Biochemist: A proline sits just after a cysteine in one of this site's loops, presenting a rigid, nonpolar ring. What protein does it belong to?

Structural biologist: A transcriptional regulator from Aurantimonadaceae, possibly just one domain of it. All the structures and changes in binding we discuss are computed, not measured.

Biochemist: The target sequence is MSRLQHRDEHAFRTRAAERWGEVPDWVEELATLADMHGLKGAAQKIDRASSTVSQIISKTYRGDLPGIEERVRGALMGSVVDCPILGQIGRDRCLTEQVEPFRSTSAMRAQLYHACRGGCPHSRHTPAQTKGNSND

The starting design, a helical minibinder of 63 residues, is QSKKEKEFERLMKEFVKNFAKKYEKKMSKKEFRRIIRNLRRFFRRLFKEYGAEKVKKFMKALQ

Predicted complex (target, then binder):
């Protein structure tokens, strides 16, 4: 039995950071999705080819980049998420809440801060889930 | 099914007890109950999709 080694759980987010430098929010969302579901899974969610997703992440796409951005924002950032604290909210609100600072004067804000950084699958702070031999 | 449902309910019951101990008096009664409702729905989905260990880790992060 050969030894097993896990791959980088953030491969696509890492590649986006390397290629873009300052990664646009919609590219970050797409890369996060690719880390979670693979290129094919991410492509299916935005109704595009896997090669297109790969090229966006690598900053080599030469087609209609604004059109792809609009599709990603519509498909991924206009959807509703089930926030553990706030309930059903738009993904856009979820993204906004994720970056808000800690506020000790609001229990709700404090709980949001901790939830978004405590492992919420909707949060960009949460590492991508590994496939295969993951114990979790 | 029944075993997994029992495990989830045990985890959720313990979580609510600990969460209430820390936060129940730091928010209104309505707000607390709303958050518990949202958390139960969220954890049920997380448990179904990712299993008990993922749920336990997240519960610890909120306690």
């Amino acid at each position: 039995m050969s030894r097993l080694q896990h791959r980088d759980e953030h491969a696509f987010r890492t590649r986006a950071a390397e290629r873009w430098g300052e990664v646009p929010d919609w590219v970050e969302e797409l890369a996060t999705l690719a880390d979670m579901h693979g290129l094919k899974g991410a492509a299916q969610k935005i109704d595009r080819a896997s090669s297109t997703v790969s090229q966006i992440i690598s900053k080599t796409y030469r087609g209609d980049l604004p059109g792809i951005e609009e599709r990603v924002r519509g498909a991924l950032m206009g959807s509703v998420v089930d926030c553990p604290i706030l309930g059903q909210i738009g993904r856009d609100r979820c993204l906004t809440e994720q970056v808000e600072p800690f506020r000790s004067t609001s229990a709700m804000r404090a709980q949001l801060y901790h939830a978004c950084r405590g492992g919420c699958p909707h949060s960009r702070h949460t590492p991508a889930q590994t496939k295969g031999n993951s114990n979790d | 099914q029944s075993k997994k449902e029992k495990e989830f309910e045990r985890l959720m019951k313990e979580f609510v007890k600990n969460f209430a101990k820390k936060y129940e008096k730091k928010m209104s009664k309505k707000e607390f109950r709303r958050i518990i409702r949202n958390l139960r729905r969220f954890f049920r989905r997380l448990f179904k999709e990712y299993g008990a260990e993922k749920v336990k880790k997240f519960m610890k992060a909120l306690q």

Each mutant is compared with the incumbent, the best design so far. Take L46E, in the binder's second helix, where Leu46 rests against the target's Pro121. What happens?

Structural biologist: Predicted affinity is about the same, so the starting design stays. Glu46 still lies against Pro121, probably using its methylene groups in place of leucine's. Elsewhere, the binder's Arg45 gains a salt bridge to the target's Asp82, while its Phe42 loses the target's Cys120 and its Phe58 loses Pro84.

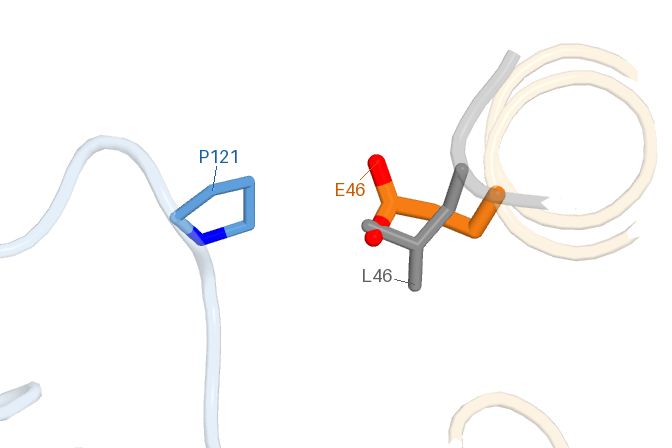
L46E beside the target's Pro121, with the old side chain gray, the new one orange and target residues blue. Only one of the repeated predictions is pictured each time, with dashes for its possible hydrogen bonds; the text follows the consensus of the predictions, so the two can differ.

Biochemist: In the same helix, Ile35 touches the target's Met108. What about I35M?

Structural biologist: The prediction is essentially level, and the change is not kept. Met35 also meets Met108, and the binder's Tyr50 picks up the target's Pro121. One nonpolar side chain seems to stand in for another.

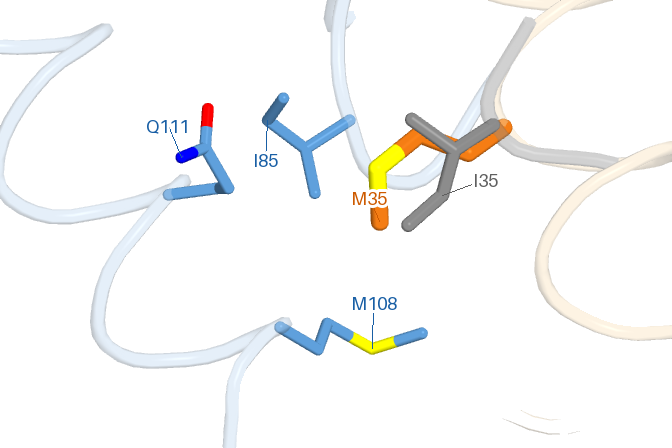
I35M with the target's Ile85, Met108 and Gln111.

Biochemist: Leu62, in the third helix, lies against the target's helical residues His114 and Ala115. How does L62F fare?

Structural biologist: It is expected to reduce affinity. The mutant has no reliable docked position, so I can only infer that a rigid ring fits this helix face less well than leucine.

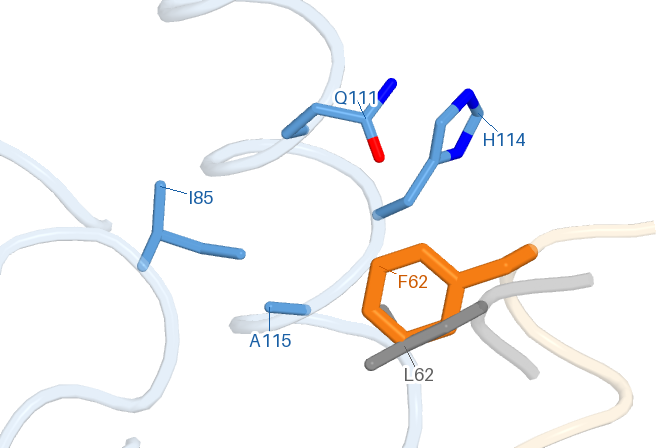
L62F with the target's Ile85, Gln111, His114 and Ala115.

Biochemist: Leu39, in the second helix, touches the target's Pro84 and makes a backbone-to-backbone hydrogen bond with it. And L39E?

Structural biologist: That comes out far behind in the prediction, with no trustworthy placement on the target. Glutamate has the same backbone atoms, so the likely trouble is a charge pressed against a nonpolar ring, where it would lose water without finding a partner.

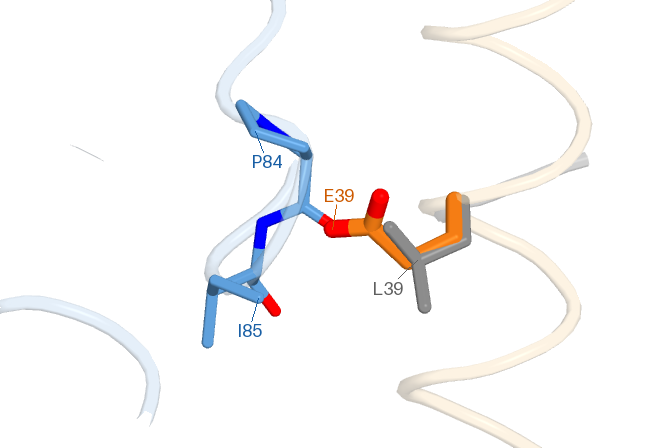
L39E laid onto the earlier pose, near the target's Pro84 and Ile85.

Biochemist: Back to Leu46 and its contact with the target's Pro121. What does L46V do?

Structural biologist: It is predicted to weaken binding, and the binding mode becomes uncertain. Valine is shorter than both leucine and glutamate, and less comfortable in a helix. Reach may matter more here than hydrophobicity.

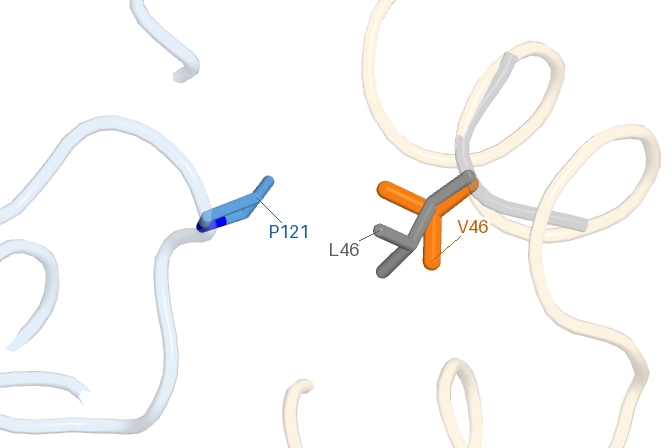
L46V beside the target's Pro121.

Biochemist: Consider N38M+F42Y, both in the second helix. Asn38 hydrogen-bonds to the backbone of the target's Ile85 and touches Gly87, while Phe42 contacts Pro84, Cys120 and Pro121.

Structural biologist: Predicted affinity is much lower, and no dependable complex emerges. Methionine cannot reproduce the amide's hydrogen bond, and tyrosine brings a hydroxyl into largely nonpolar surroundings. This mutant cannot tell us how much each contributes.

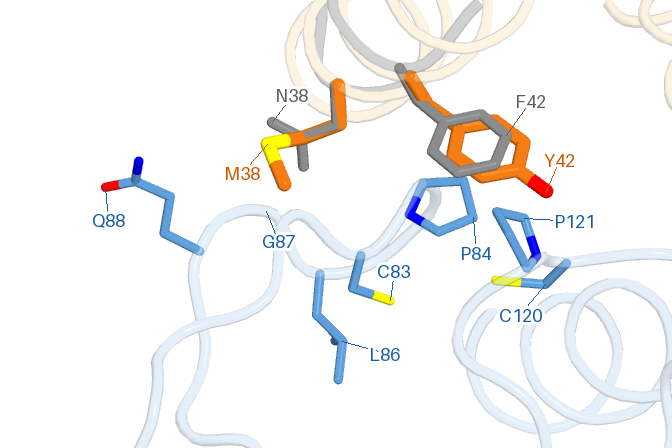
N38M+F42Y laid onto the earlier pose, with the target's Pro84, Gly87, Cys120 and Pro121.

Biochemist: Phe58, in the third helix, spreads over the target's Pro84, Ala115, Gly118, Gly119 and Cys120. What is the result of F58H?

Structural biologist: It is far inferior by the score, and its position on the target is unresolved. Glycines and alanine leave a shallow surface that a broad nonpolar ring can cover. Histidine, smaller and more polar, probably covers it poorly.

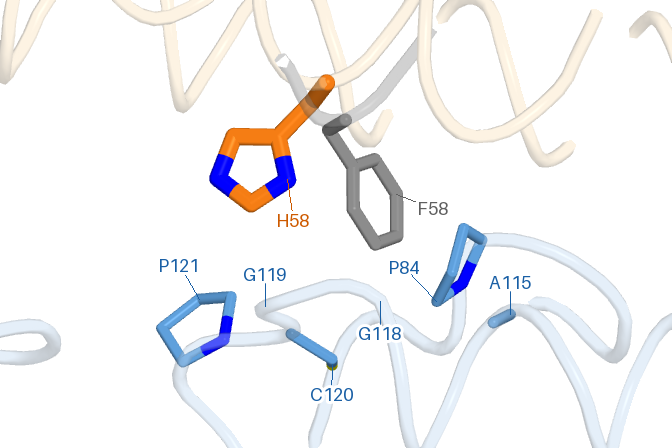
F58H with the target's Pro84, Ala115, Gly118, Gly119 and Cys120.

Biochemist: In the first helix, Phe19 leans on the target's Gln111. How about F19L?

Structural biologist: Little change in affinity is expected, so Phe19 stays. Leu19 only grazes Gln111, but the binder's Met27 now reaches the target's Ala107, and its Leu39 reaches Ile85. Those contacts may compensate for the missing ring.

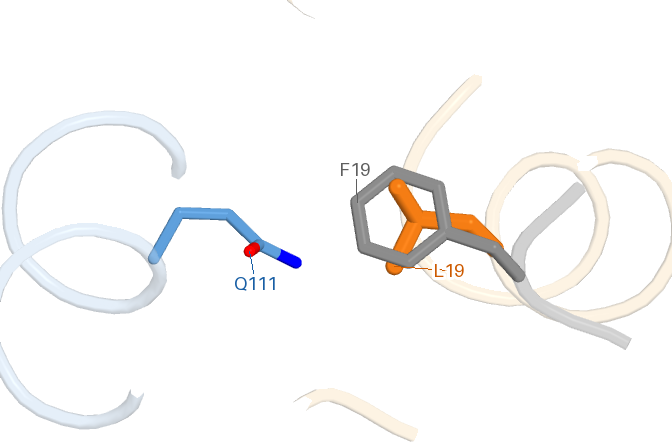
F19L beside the target's Gln111.

Biochemist: What about N38F, replacing the asparagine that bonds to the target's Ile85 backbone and touches Gly87?

Structural biologist: It is predicted to weaken binding sharply, leaving no credible pose. Phenylalanine, like methionine, has no side-chain group to make that bond, and its bulk may crowd the loop. The site appears to want a compact polar partner.

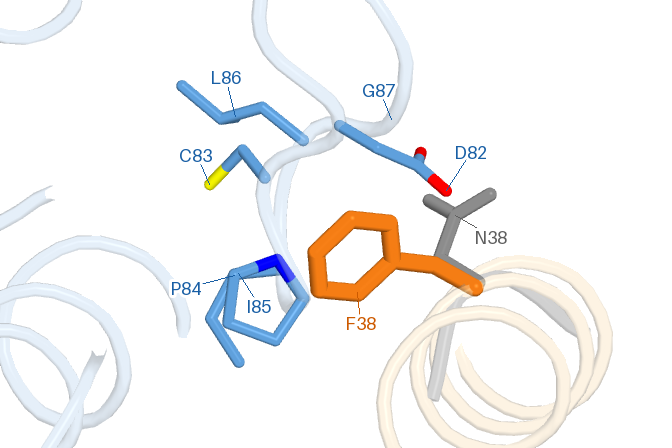
N38F laid onto the earlier pose, along the target's Asp82 to Gly87.

Biochemist: Lys26, in the first helix, just brushes the target's Ala107. What comes of K26R?

Structural biologist: Predicted affinity is higher, and this mutant becomes the incumbent. Arg26 settles against Ala107 and hydrogen-bonds to the backbone of the target's Ser104. The charge is unchanged, so the guanidinium's reach and geometry may be what helps. The gain comes despite the binder's Tyr23 losing its hydrogen bond to Gln111 and its Glu31 leaving Met108.

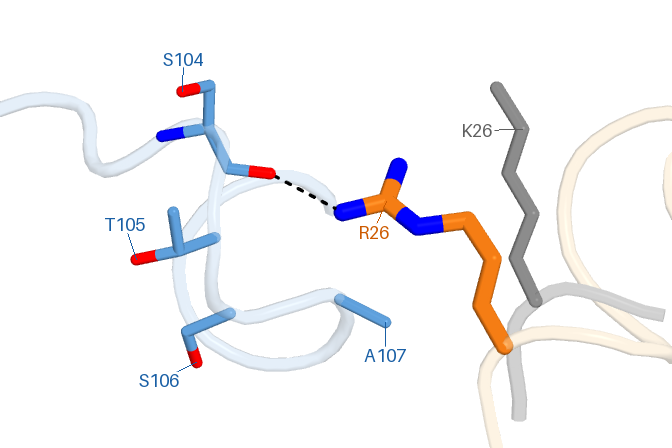
K26R with the target's Ser104 to Ala107.

Biochemist: On that background, take L39N+R41V. Leu39 has its contact and backbone bond with the target's Pro84, and nearby Arg41 touches Asp82 and forms a salt bridge with it.

Structural biologist: The pair comes out behind in the prediction. Asn39 keeps the backbone bond and adds another to Pro84's backbone, but loses leucine's packing. Val41 touches Asp82 without pairing with its charge. Either loss could be responsible, and the extra hydrogen bond apparently does not make up the difference.

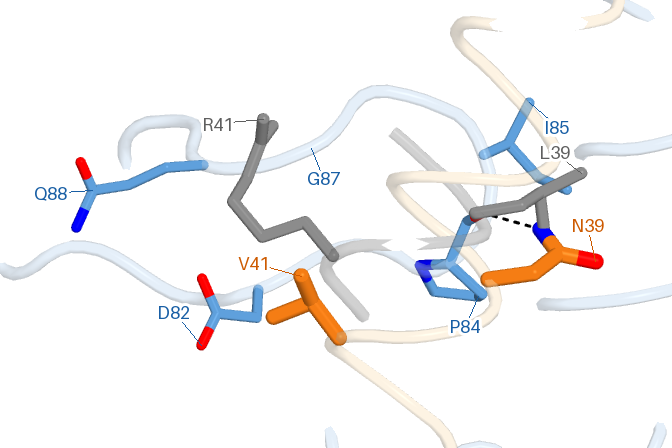
L39N+R41V with the target's Asp82, Pro84 and Ile85.

Biochemist: With Arg26 in place, Ile35 only skims the target's Pro84, Ile85, Met108 and Gln111. What does I35M do here?

Structural biologist: This time it is expected to reduce affinity. Met35 sits against Ile85 and Met108, and the binder's Tyr23 regains its hydrogen bond to Gln111, so the contacts don't explain the decline. A change that is neutral on one background need not be on another.

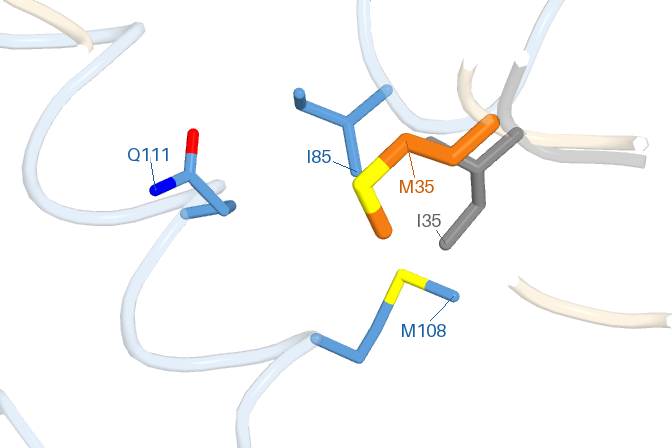
I35M on the Arg26 background, with the target's Ile85, Met108 and Gln111.

Biochemist: And I35T, replacing that same lightly touching isoleucine?

Structural biologist: It is superior by the score and joins Arg26 in the new incumbent. Thr35 remains at the fringe of the target's Pro84, Ile85 and Gln111, and no longer reaches Met108. No new contact accounts for the gain. Since methionine never helps here, a smaller, more polar residue may simply be easier to accommodate.

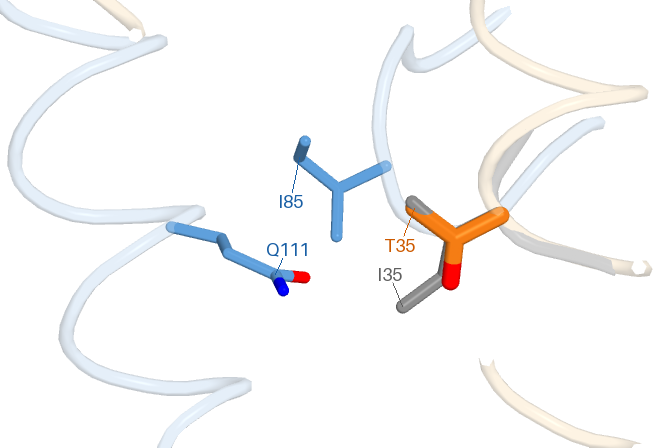
I35T with the target's Ile85 and Gln111, the old binder laid onto the new pose.

Biochemist: Tyr50, further along the second helix, lies against Gln129 in a target loop. How does Y50Q compare?

Structural biologist: Predicted affinity hardly moves, and the incumbent stands. Gln50 has no lasting contact with the target, and the binder's Leu46 slips off Pro121. The tyrosine's packing seems to contribute little.

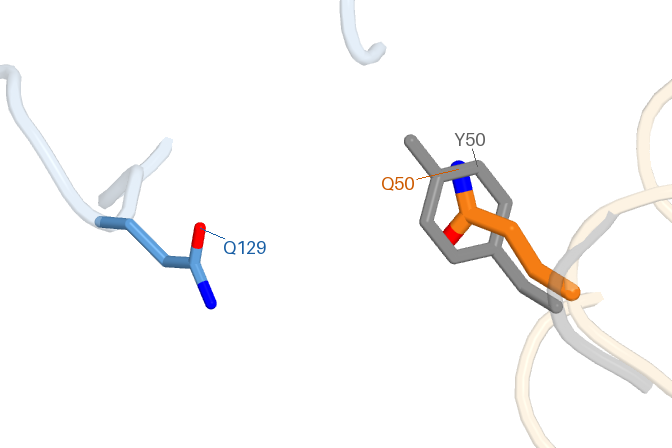
Y50Q near the target's Gln129.

Biochemist: What about F42Y alone? Phe42 lies against the target's Pro84, Cys120 and Pro121.

Structural biologist: It comes out far behind in the prediction. Tyr42 keeps Pro84 and Cys120 but loses Pro121. The hydroxyl probably lacks room or a partner, displacing the ring. This change could by itself account for the earlier N38M+F42Y result, so the cost of methionine there remains unknown.

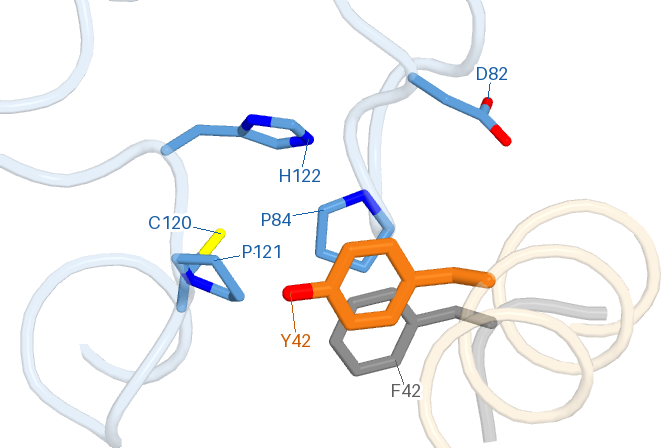
F42Y with the target's Asp82, Pro84, Cys120, Pro121 and His122.

Biochemist: Glu49, in the second helix, has no persistent contact with the target. What happens with E49L?

Structural biologist: The two designs are roughly tied in the prediction, so Glu49 stays. Leu49 doesn't engage the target either, and its nonpolar surface presumably has nothing there to bury against.

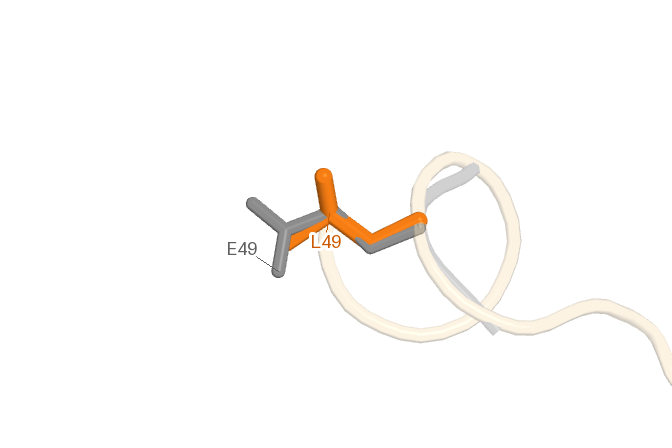
E49L with the old binder laid onto the new pose and no target residue close enough to draw.

Biochemist: Take L46Y+Y50N, where Leu46 contacts the target's Pro121 and Tyr50 contacts Gln129.

Structural biologist: Together they are expected to enhance affinity, and both enter the incumbent. Tyr46 lies against Pro121, and Asn50 hydrogen-bonds to Gln129. Aromatic rings often pack well on proline, and amides pair readily, so either or both could help. Neither change is isolated.

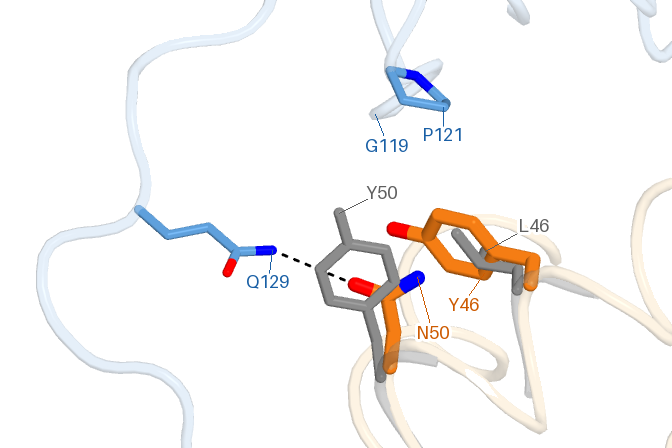
L46Y+Y50N with the target's Gly119, Pro121 and Gln129.

Biochemist: Arg26 bonds to the target's Ser104 backbone and rests on Ala107. What does the reversal, R26K, do?

Structural biologist: Predicted binding is about equal, and Arg26 is retained. Lys26 loses the hydrogen bond and only brushes Ala107. The contacts don't explain why that costs so little now, but arginine's advantage seems to depend on the rest of the design.

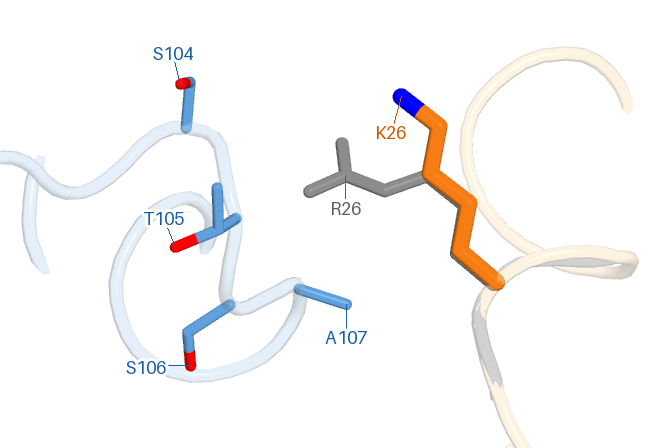
R26K with the target's Ser104 to Ala107.

Biochemist: How about Y46F+A61Q? Tyr46 lies on the target's Pro121, and Ala61, in the third helix, touches Gly118.

Structural biologist: The score shows no real difference, so neither is kept. Phe46 still meets Pro121, and Gln61 still meets Gly118. That suggests the hydroxyl is dispensable and position 61 has room to spare, although opposing effects could cancel.

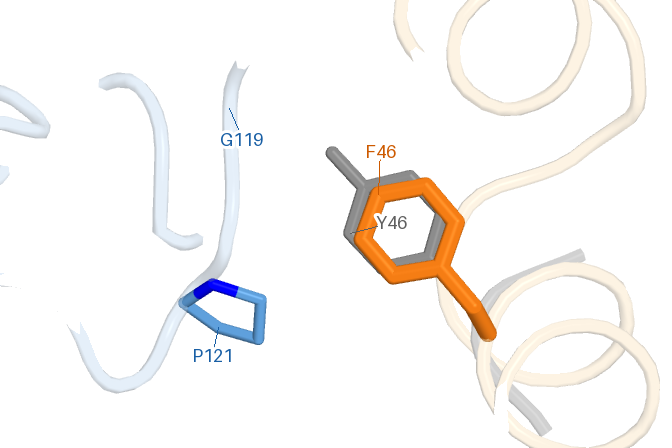
Y46F with the target's Gly119 and Pro121.

Biochemist: Which design is best overall?

Structural biologist: The one carrying K26R+I35T+L46Y+Y50N. Its predicted affinity is far higher than the starting design's, and its interface is modelled with confidence. Its sequence is QSKKEKEFERLMKEFVKNFAKKYEKRMSKKEFRRTIRNLRRFFRRYFKENGAEKVKKFMKALQ

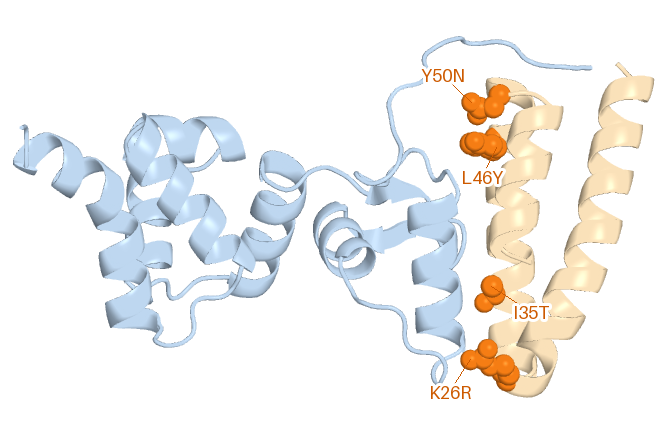
The final complex, with the target pale blue, the binder pale orange and side chains that differ from the start as orange spheres.

Biochemist: What does this target want from a binder?

Structural biologist: The predictions favor a nonpolar core over the target's two prolines and the helix beside them. That means binder Phe42 against Pro84 and Pro121, Phe58 across Ala115 and Gly118 to Cys120, Leu39 on Pro84, and Leu62 against His114 and Ala115. Alongside, they favor Asn38 bonding to the Ile85 backbone. Arg41 pairs with Asp82, though its separate value is untested.

At the edges, they favor a small polar residue at binder position 35, and an aromatic ring at 46 together with Asn50, which joins the binder's Lys54 in bonding to the target's Gln129. Arg26 reaching the target's Ser104 helps on one background, while binder positions 19 and 49, and perhaps 61, look tolerant.

The predictions argue against a charge at binder position 39, a hydroxyl on the ring at 42, histidine at 58, phenylalanine at 38 or 62, valine at 46, and added length at 35.